# Reshaping a nanobody against a DUF2322 family protein

The target is a DUF2322 family protein from Acidithiobacillaceae, possibly a single domain of it. Its binding site spans helices, strands and loops, mixing hydrophobic patches with polar and basic side chains.

Target sequence: MTYQQGTTMSTTTLPNIDHVCKLLLYGGPLAQLQGELVKQPDQEISVAVLYQLALRHGVISPTAAREGLALLAAAGPAGDAGRAILERVLAEGDFLAVRVTR

Starting nanobody: QVQLQESGGGLVQPGGSLRLSCAASGFTFGSYHMYWVRQAPEKGLEWVSTIDPDGGSTYYADSVKGRFTVSRDNAKNTLYLQMNSLKPEDAAQYYCAKFFSPYDESDPAYRGQGTQVTVSS

Predicted starting complex, target first:
């Protein structure tokens, strides 16, 4: 998979994440904590995209995941964590609720 | 205190219809996205449908598009799910849910106790 534009993708079209330490990801029967995505230099684009999806859709549904995968298509390795999470949402037909930590 | 009370589940034959209701209290219902989610035995929680706070936009899982319709009556603090053309794979415990926004740390996620939908021939 080729990500020509992902490594140069600007945050100007994505939400500001200066206040974000990590995203907590909740799924399952009672929105149980299932994982986290830490803001680090090598995955900032994944954090920004998942955060935008949660803001736009309320939760990261399969519909939201398709939108997020399109946004991450050219992100290169920095998009790997985000793509893995979103592909799982699509494969399982599940959803994720997101809480930001500072 | 937030309360969500689902009702309207039951036993139905394939091809049948059911209408689920969710009575909400303890929060400003009209300010929130509301969700229907379901869980079948030995499966994870599956998203079914979302409706925007004012009812202007609705969203559906691919498995239910064209068969299910979500709606809300903000004057009655009630969320609805009309389920038509029911299939055996729709059998599940159905929950209505209010999830937290990513920004509001004081805004807890909540869902009701659920209502059971059973589809059998």
């Amino acid at each position: 998979m080729t990500y020509q534009q992902g490594t140069t993708m600007s945050t100007t079209t994505l939400p500001n994440i200066d206040h974000v330490c990590k995203l907590l990801l909740y799924g399952g029967p009672l929105a149980q904590l299932q994982g986290e995505l830490v803001k680090q230099p090598d995955q900032e684009i994944s954090v920004a995209v998942l955060y935008q999806l949660a803001l736009r859709h309320g939760v990261i549904s399969p519909t939201a995941a398709r939108e997020g995968l399109a946004l991450l298509a050219a992100a290169g390795p920095a998009g790997d964590a985000g793509r893995a999470i979103l592909e799982r949402v699509l494969a399982e037909g599940d959803f994720l609720a997101v809480r930001v930590t500072r | 205190q937030v309360q969500l009370q689902e009702s309207g589940g039951g036993l139905v034959q394939p091809g049948g219809s059911l209408r689920l209701s969710c009575a909400a209290s303890g929060f400003t219902f009209g300010s929130y996205h509301m969700y229907w989610v379901r869980q079948a035995p030995e499966k994870g929680l599956e998203w079914v449908s979302t409706i925007d706070p004012d009812g202007g936009s609705t969203y559906y899982a691919d498995s239910v598009k064209g068969r299910f319709t979500v709606s809300r009556d903000n004057a009655k603090n009630t969320l609805y799910l009309q389920m038509n053309s029911l299939k055996p794979e729709d059998a599940a415990q159905y929950y209505c849910a209010k999830f937290f926004s990513p920004y509001d740390e004081s805004d807890p996620a909540y869902r009701g106790q659920g209502t059971q939908v059973t589809v059998s021939s």

All structures and binding outcomes here are computed rather than measured. Numbering runs sequentially along each chain, without an antibody scheme.

Initially, the binder's framework residues Val37, Leu45 and Trp47 gather around target Phe95. CDR1 meets target Gly58 and Val59, while CDR3 lies along the target strand from Ala97 to Val100. Each candidate is compared with its parent sequence, the best design so far.

## Candidate 1: Y35W

With Y35W, predicted binding deteriorates versus the parent sequence. Binder Tyr35, in CDR1, rests against target Gly58 and Val59, whereas the tryptophan variant has no reliable pose. The larger indole may not fit against this loop.

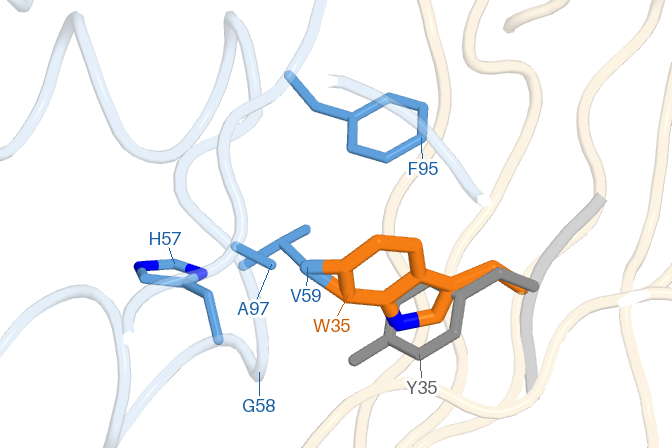
Y35W near target Gly58, Val59 and Phe95, with the old side chain gray, the new one orange and target residues blue. Throughout, dashed lines are the polar contacts of just the one model drawn; the discussion ignores those that don't recur across predictions.

## Candidate 2: E105Y

Modeling suggests that, upon E105Y, the binder loses affinity. Its CDR3 residue Glu105 makes a backbone hydrogen bond with target Arg99, and the variant cannot be placed confidently. A backbone contact does not explain this, though losing negative charge near arginine may matter.

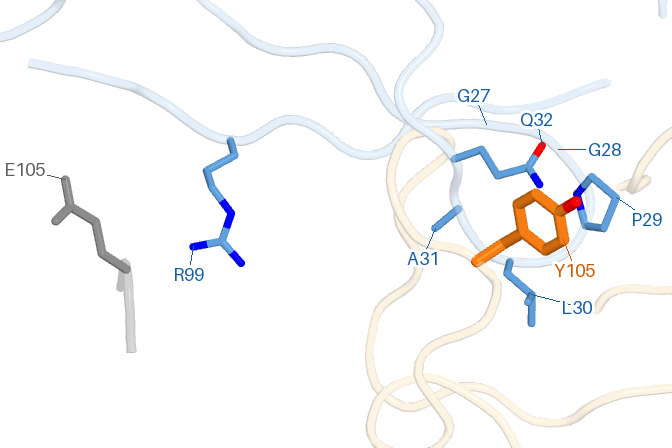
E105Y, overlaid on the parent pose, near target Pro29, Ala31 and Arg99.

## Candidate 3: Y35F

The binder receives Y35F, and the predicted outcome is an improvement. Phe35 keeps the packing against target Gly58 and Val59, suggesting that the hydroxyl is dispensable here. Elsewhere, binder Asp107 gains a backbone hydrogen bond with target Arg99, while binder Tyr103 loses its hydrogen bond to target Tyr51. Y35F is carried forward.

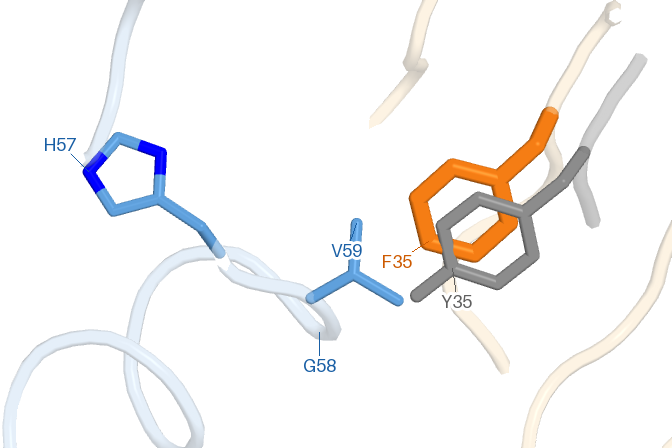
Y35F beside target His57, Gly58 and Val59.

## Candidate 4: H33S, P102Q, A109V

As a result of H33S, P102Q and A109V, predicted affinity falls sharply. In the parent sequence, CDR1's His33 hydrogen-bonds to the backbone of target Arg56. In CDR3, Pro102 contacts target Tyr51, Ala54 and Leu55, and Ala109 grazes target Ala31. No convincing complex forms, and the three effects cannot be separated.

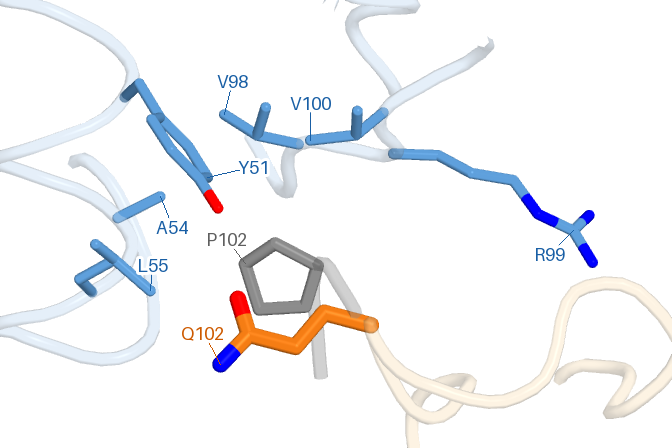
P102Q among target Tyr51, Ala54, Leu55 and Val100.

## Candidate 5: F100E

With F100E, computed binding deteriorates greatly. The binder's CDR3 residue Phe100 lies against target Tyr26, Ala97, Val98 and Arg99; with glutamate, the pose is uncertain. Although an arginine is nearby, this strand surface probably needs nonpolar cover, and burying a carboxylate is costly.

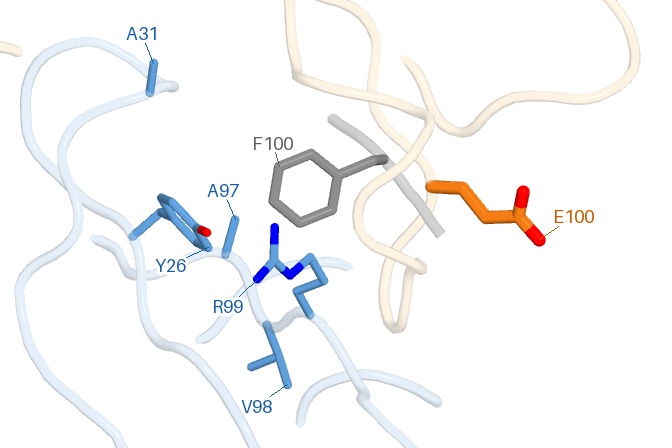
F100E facing target Tyr26, Ala97, Val98 and Arg99.

## Candidate 6: F99L, F100R, A109G

Modeling suggests that F99L, F100R and A109G together lower affinity. The binder shifts: its residue 99 leaves target Val59 and Phe95 for Leu69, Leu72, Ala73 and Arg83. Binder Arg100 forms a salt bridge with target Asp80 and a backbone hydrogen bond with Arg83, while binder Gly109 has no stable partner. These new interactions apparently cannot repay the lost ones, which include contacts made by binder His33 and Pro102.

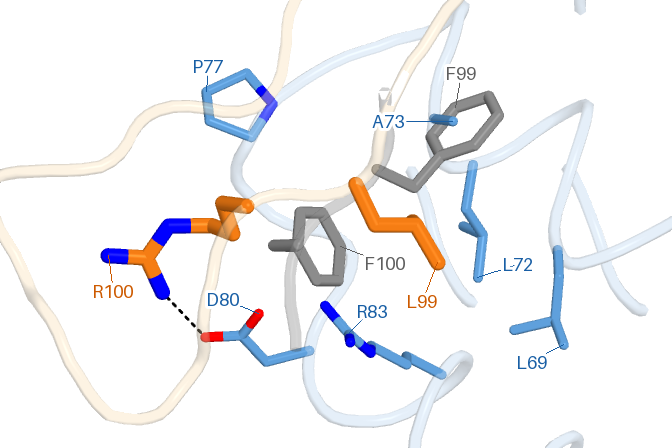
F100R and F99L near target Leu69, Leu72, Asp80 and Arg83, with the parent binder overlaid on the candidate's pose.

## Candidate 7: H33L, F100G, A109G

The replacements are H33L, F100G and A109G, and the predicted outcome is a steep decline. No dependable pose emerges. In the binder, leucine cannot reproduce the His33 hydrogen bond, Gly100 has no ring to cover the target strands, and two glycines may loosen CDR3. Any of these could contribute.

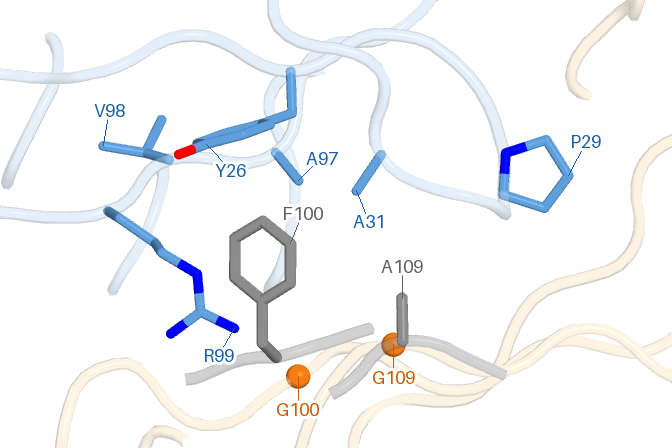
F100G and A109G, overlaid on the parent pose, near target Tyr26, Ala31 and Arg99.

## Candidate 8: F100I

After F100I, predicted affinity holds about level. Binder Ile100 still touches target Tyr26 and Arg99, though no longer Ala97 or Val98. A bulky aliphatic group thus seems an adequate substitute for the ring. With no clear gain, the parent sequence keeps Phe100.

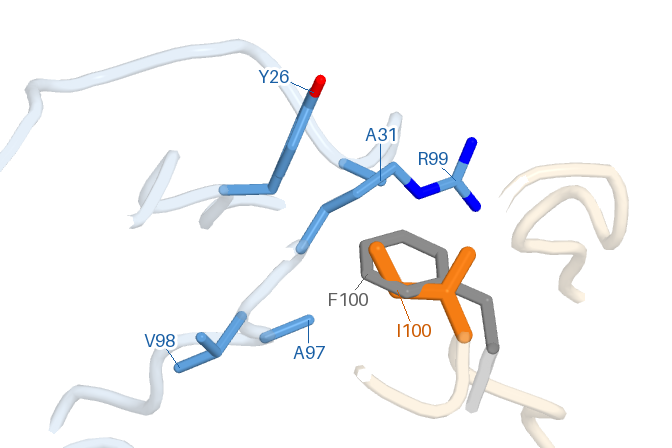
F100I beside target Tyr26, Ala97 and Arg99.

## Candidate 9: D52Y, F100I, Y110I

With D52Y, F100I and Y110I, modeled binding deteriorates severely. Binder Asp52, in CDR2, only brushes target Arg56, and binder Tyr110, in CDR3, has no lasting target contact, yet the variant lacks a credible pose. Since F100I alone is tolerated, the other replacements or the combination are implicated, but the contacts do not show why.

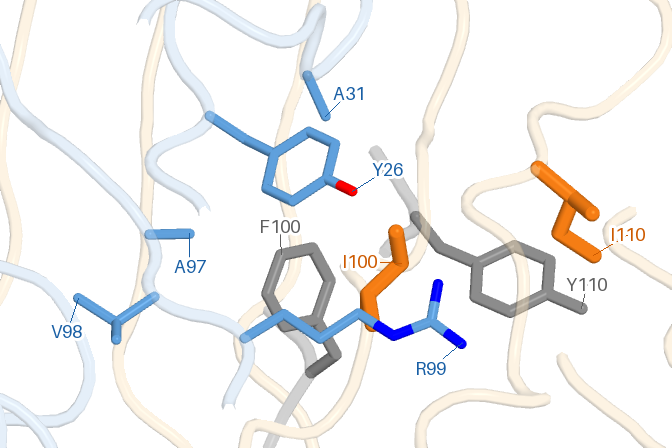
F100I and Y110I with target Tyr26, Ala31 and Arg99.

## Candidate 10: D107Q

Modeling suggests that, upon D107Q, the binder loses much of its affinity. Its Asp107 makes a backbone hydrogen bond with target Arg99, and glutamine leaves the complex poorly defined. Perhaps the short, charged aspartate shapes CDR3 or complements the arginine; the contact alone cannot decide this.

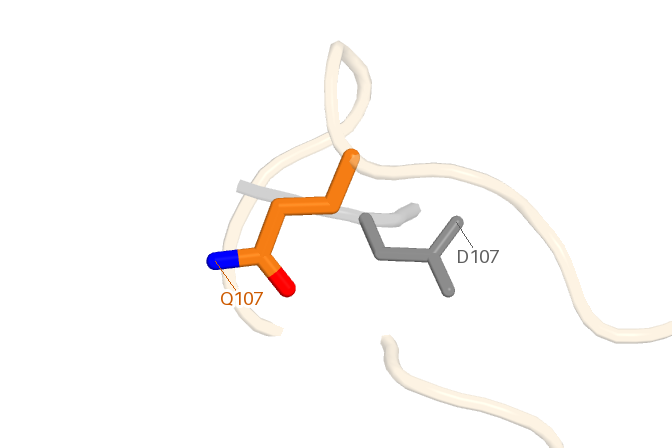
D107Q, with no target residue near enough to be drawn.

## Candidate 11: H33Y, F99E, Y110F

The binder receives H33Y, F99E and Y110F, and the computed outcome is a large decline. Its placement becomes unreliable. Tyrosine may crowd the His33 site, while glutamate puts charge where binder Phe99 meets hydrophobic target Val59 and Phe95. Y110F removes a hydroxyl with no steady target partner. No single cause is isolated.

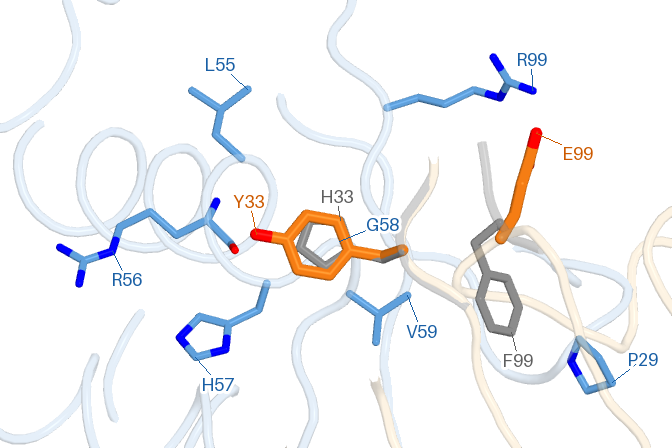
H33Y and F99E, overlaid on the parent pose, near target Arg56, His57 and Val59.

## Candidate 12: H33L

As a result of H33L alone, expected affinity drops steeply. Besides bonding to the target's Arg56 backbone, binder His33 nestles against target His57 and Gly58. Leucine offers similar bulk without polar atoms and yields no trustworthy pose, suggesting that filling the space is insufficient.

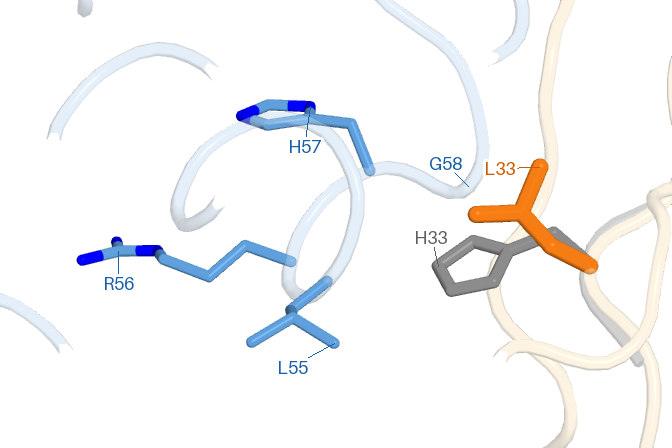
H33L, overlaid on the parent pose, beside target Arg56, His57 and Gly58.

## Candidate 13: H33L, F35W, Y110F

With H33L, F35W and Y110F, predicted binding is far weaker than for the parent sequence. Both CDR1 side chains touching target Gly58 change, and the pose is unresolved. Binder Leu33 and Trp35 are each unfavorable in earlier candidates, and adding Phe110 brings no rescue.

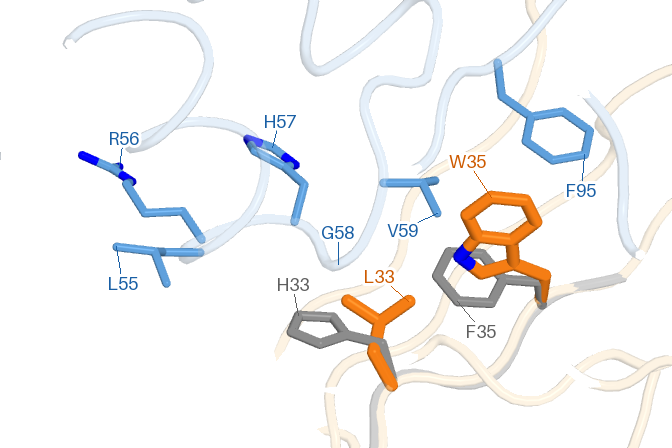
F35W and H33L, overlaid on the parent pose, near target Arg56, Gly58 and Phe95.

## Candidate 14: H33T

Modeling suggests that H33T causes a large loss of affinity. Again the binder cannot be positioned with confidence. Threonine can hydrogen-bond, but is probably too short to reach the target's Arg56 backbone, and it has no ring to lay against target His57 and Gly58.

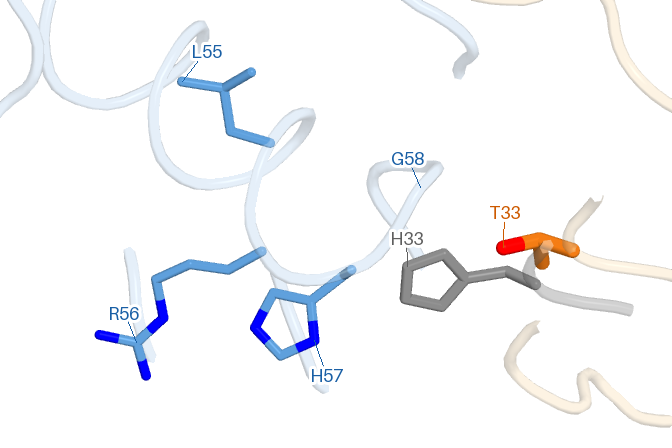
H33T beside target Arg56, His57 and Gly58.

## Candidate 15: F100V

The replacement is F100V, and the predicted outcome is a decline. Binder Val100 reaches only target Arg99, and binder Asp107 loses its backbone hydrogen bond with that residue. Isoleucine, one carbon larger, also reaches target Tyr26, so valine appears too small.

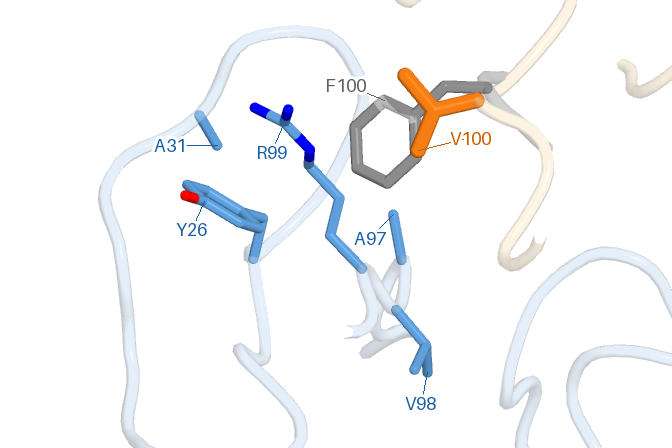
F100V facing target Tyr26, Ala97 and Arg99.

## Candidate 16: Y103D

As a result of Y103D, predicted affinity increases greatly. In CDR3, Tyr103 leans on target Leu55, whereas Asp103 hydrogen-bonds to target His19 and Tyr51 and packs against the latter. A compact carboxylate plausibly suits these hydrogen-bond donors better. Binder Trp47 also gains contact with target Thr63. Y103D joins Y35F in the parent sequence.

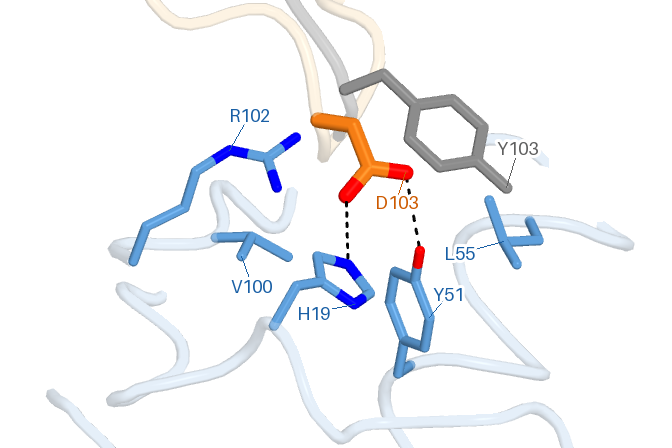
Y103D among target His19, Tyr51, Leu55 and Arg102.

## Candidate 17: F35Y, D52S, F99V

With F35Y, D52S and F99V, predicted binding improves over the parent sequence. Binder residues 35 and 99 both keep target Val59 but trade other partners: Tyr35 takes target Phe95, and Val99 takes target Gly58 while giving up Ala97. The smaller valine may make room for tyrosine, although no replacement can be credited individually.

Binder Ser52 loses the marginal contact with target Arg56. Binder Pro102 exchanges target Ala54 and Leu55 for Val98, and binder Arg111 gains target Leu30. All three replacements are kept.

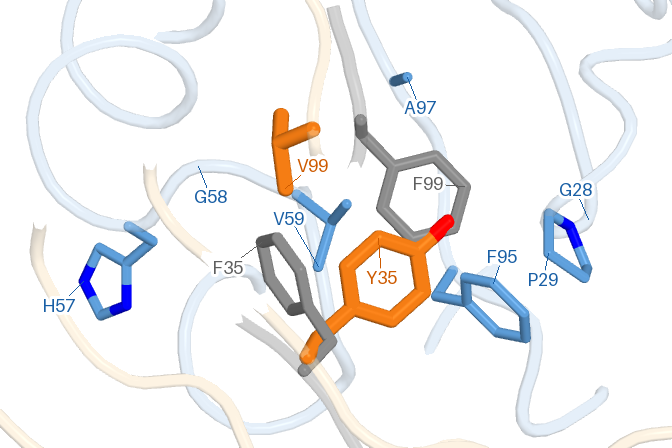
F35Y and F99V near target Gly58, Val59 and Phe95.

## What this target wants from a binder

Candidate 17 is the best design, with a confidently modeled interface and far better predicted binding than the start. Because position 35 returns to tyrosine, its net replacements are D52S, F99V and Y103D.

Final sequence: QVQLQESGGGLVQPGGSLRLSCAASGFTFGSYHMYWVRQAPEKGLEWVSTISPDGGSTYYADSVKGRFTVSRDNAKNTLYLQMNSLKPEDAAQYYCAKVFSPDDESDPAYRGQGTQVTVSS

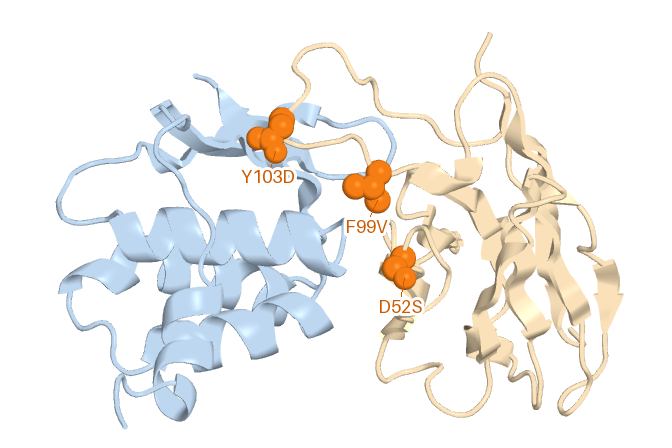
The final complex, with the target pale blue, the binder pale orange and side chains differing from the start as orange spheres.

The predictions favor a hydrophobic center with precise polar contacts around it. Binder Val37, Leu45 and Trp47, never varied here, surround target Phe95. Binder position 35 suits phenylalanine alongside Phe99, or tyrosine alongside Val99 and Ser52. Position 100 prefers a substantial nonpolar side chain, phenylalanine or isoleucine, that reaches target Tyr26.

At the edges, the models favor histidine at binder position 33 for the target's Arg56 backbone, and aspartate at 103 for target His19 and Tyr51. They also favor retaining binder Glu105 and Asp107, which, like Asp104, make backbone hydrogen bonds with target Arg99. Binder Pro102 pairs its backbone with that of target Val100.

The predictions argue against giving the binder leucine or threonine at 33, tryptophan at 35, a charged or small residue at 100, tyrosine at 105, or glutamine at 107.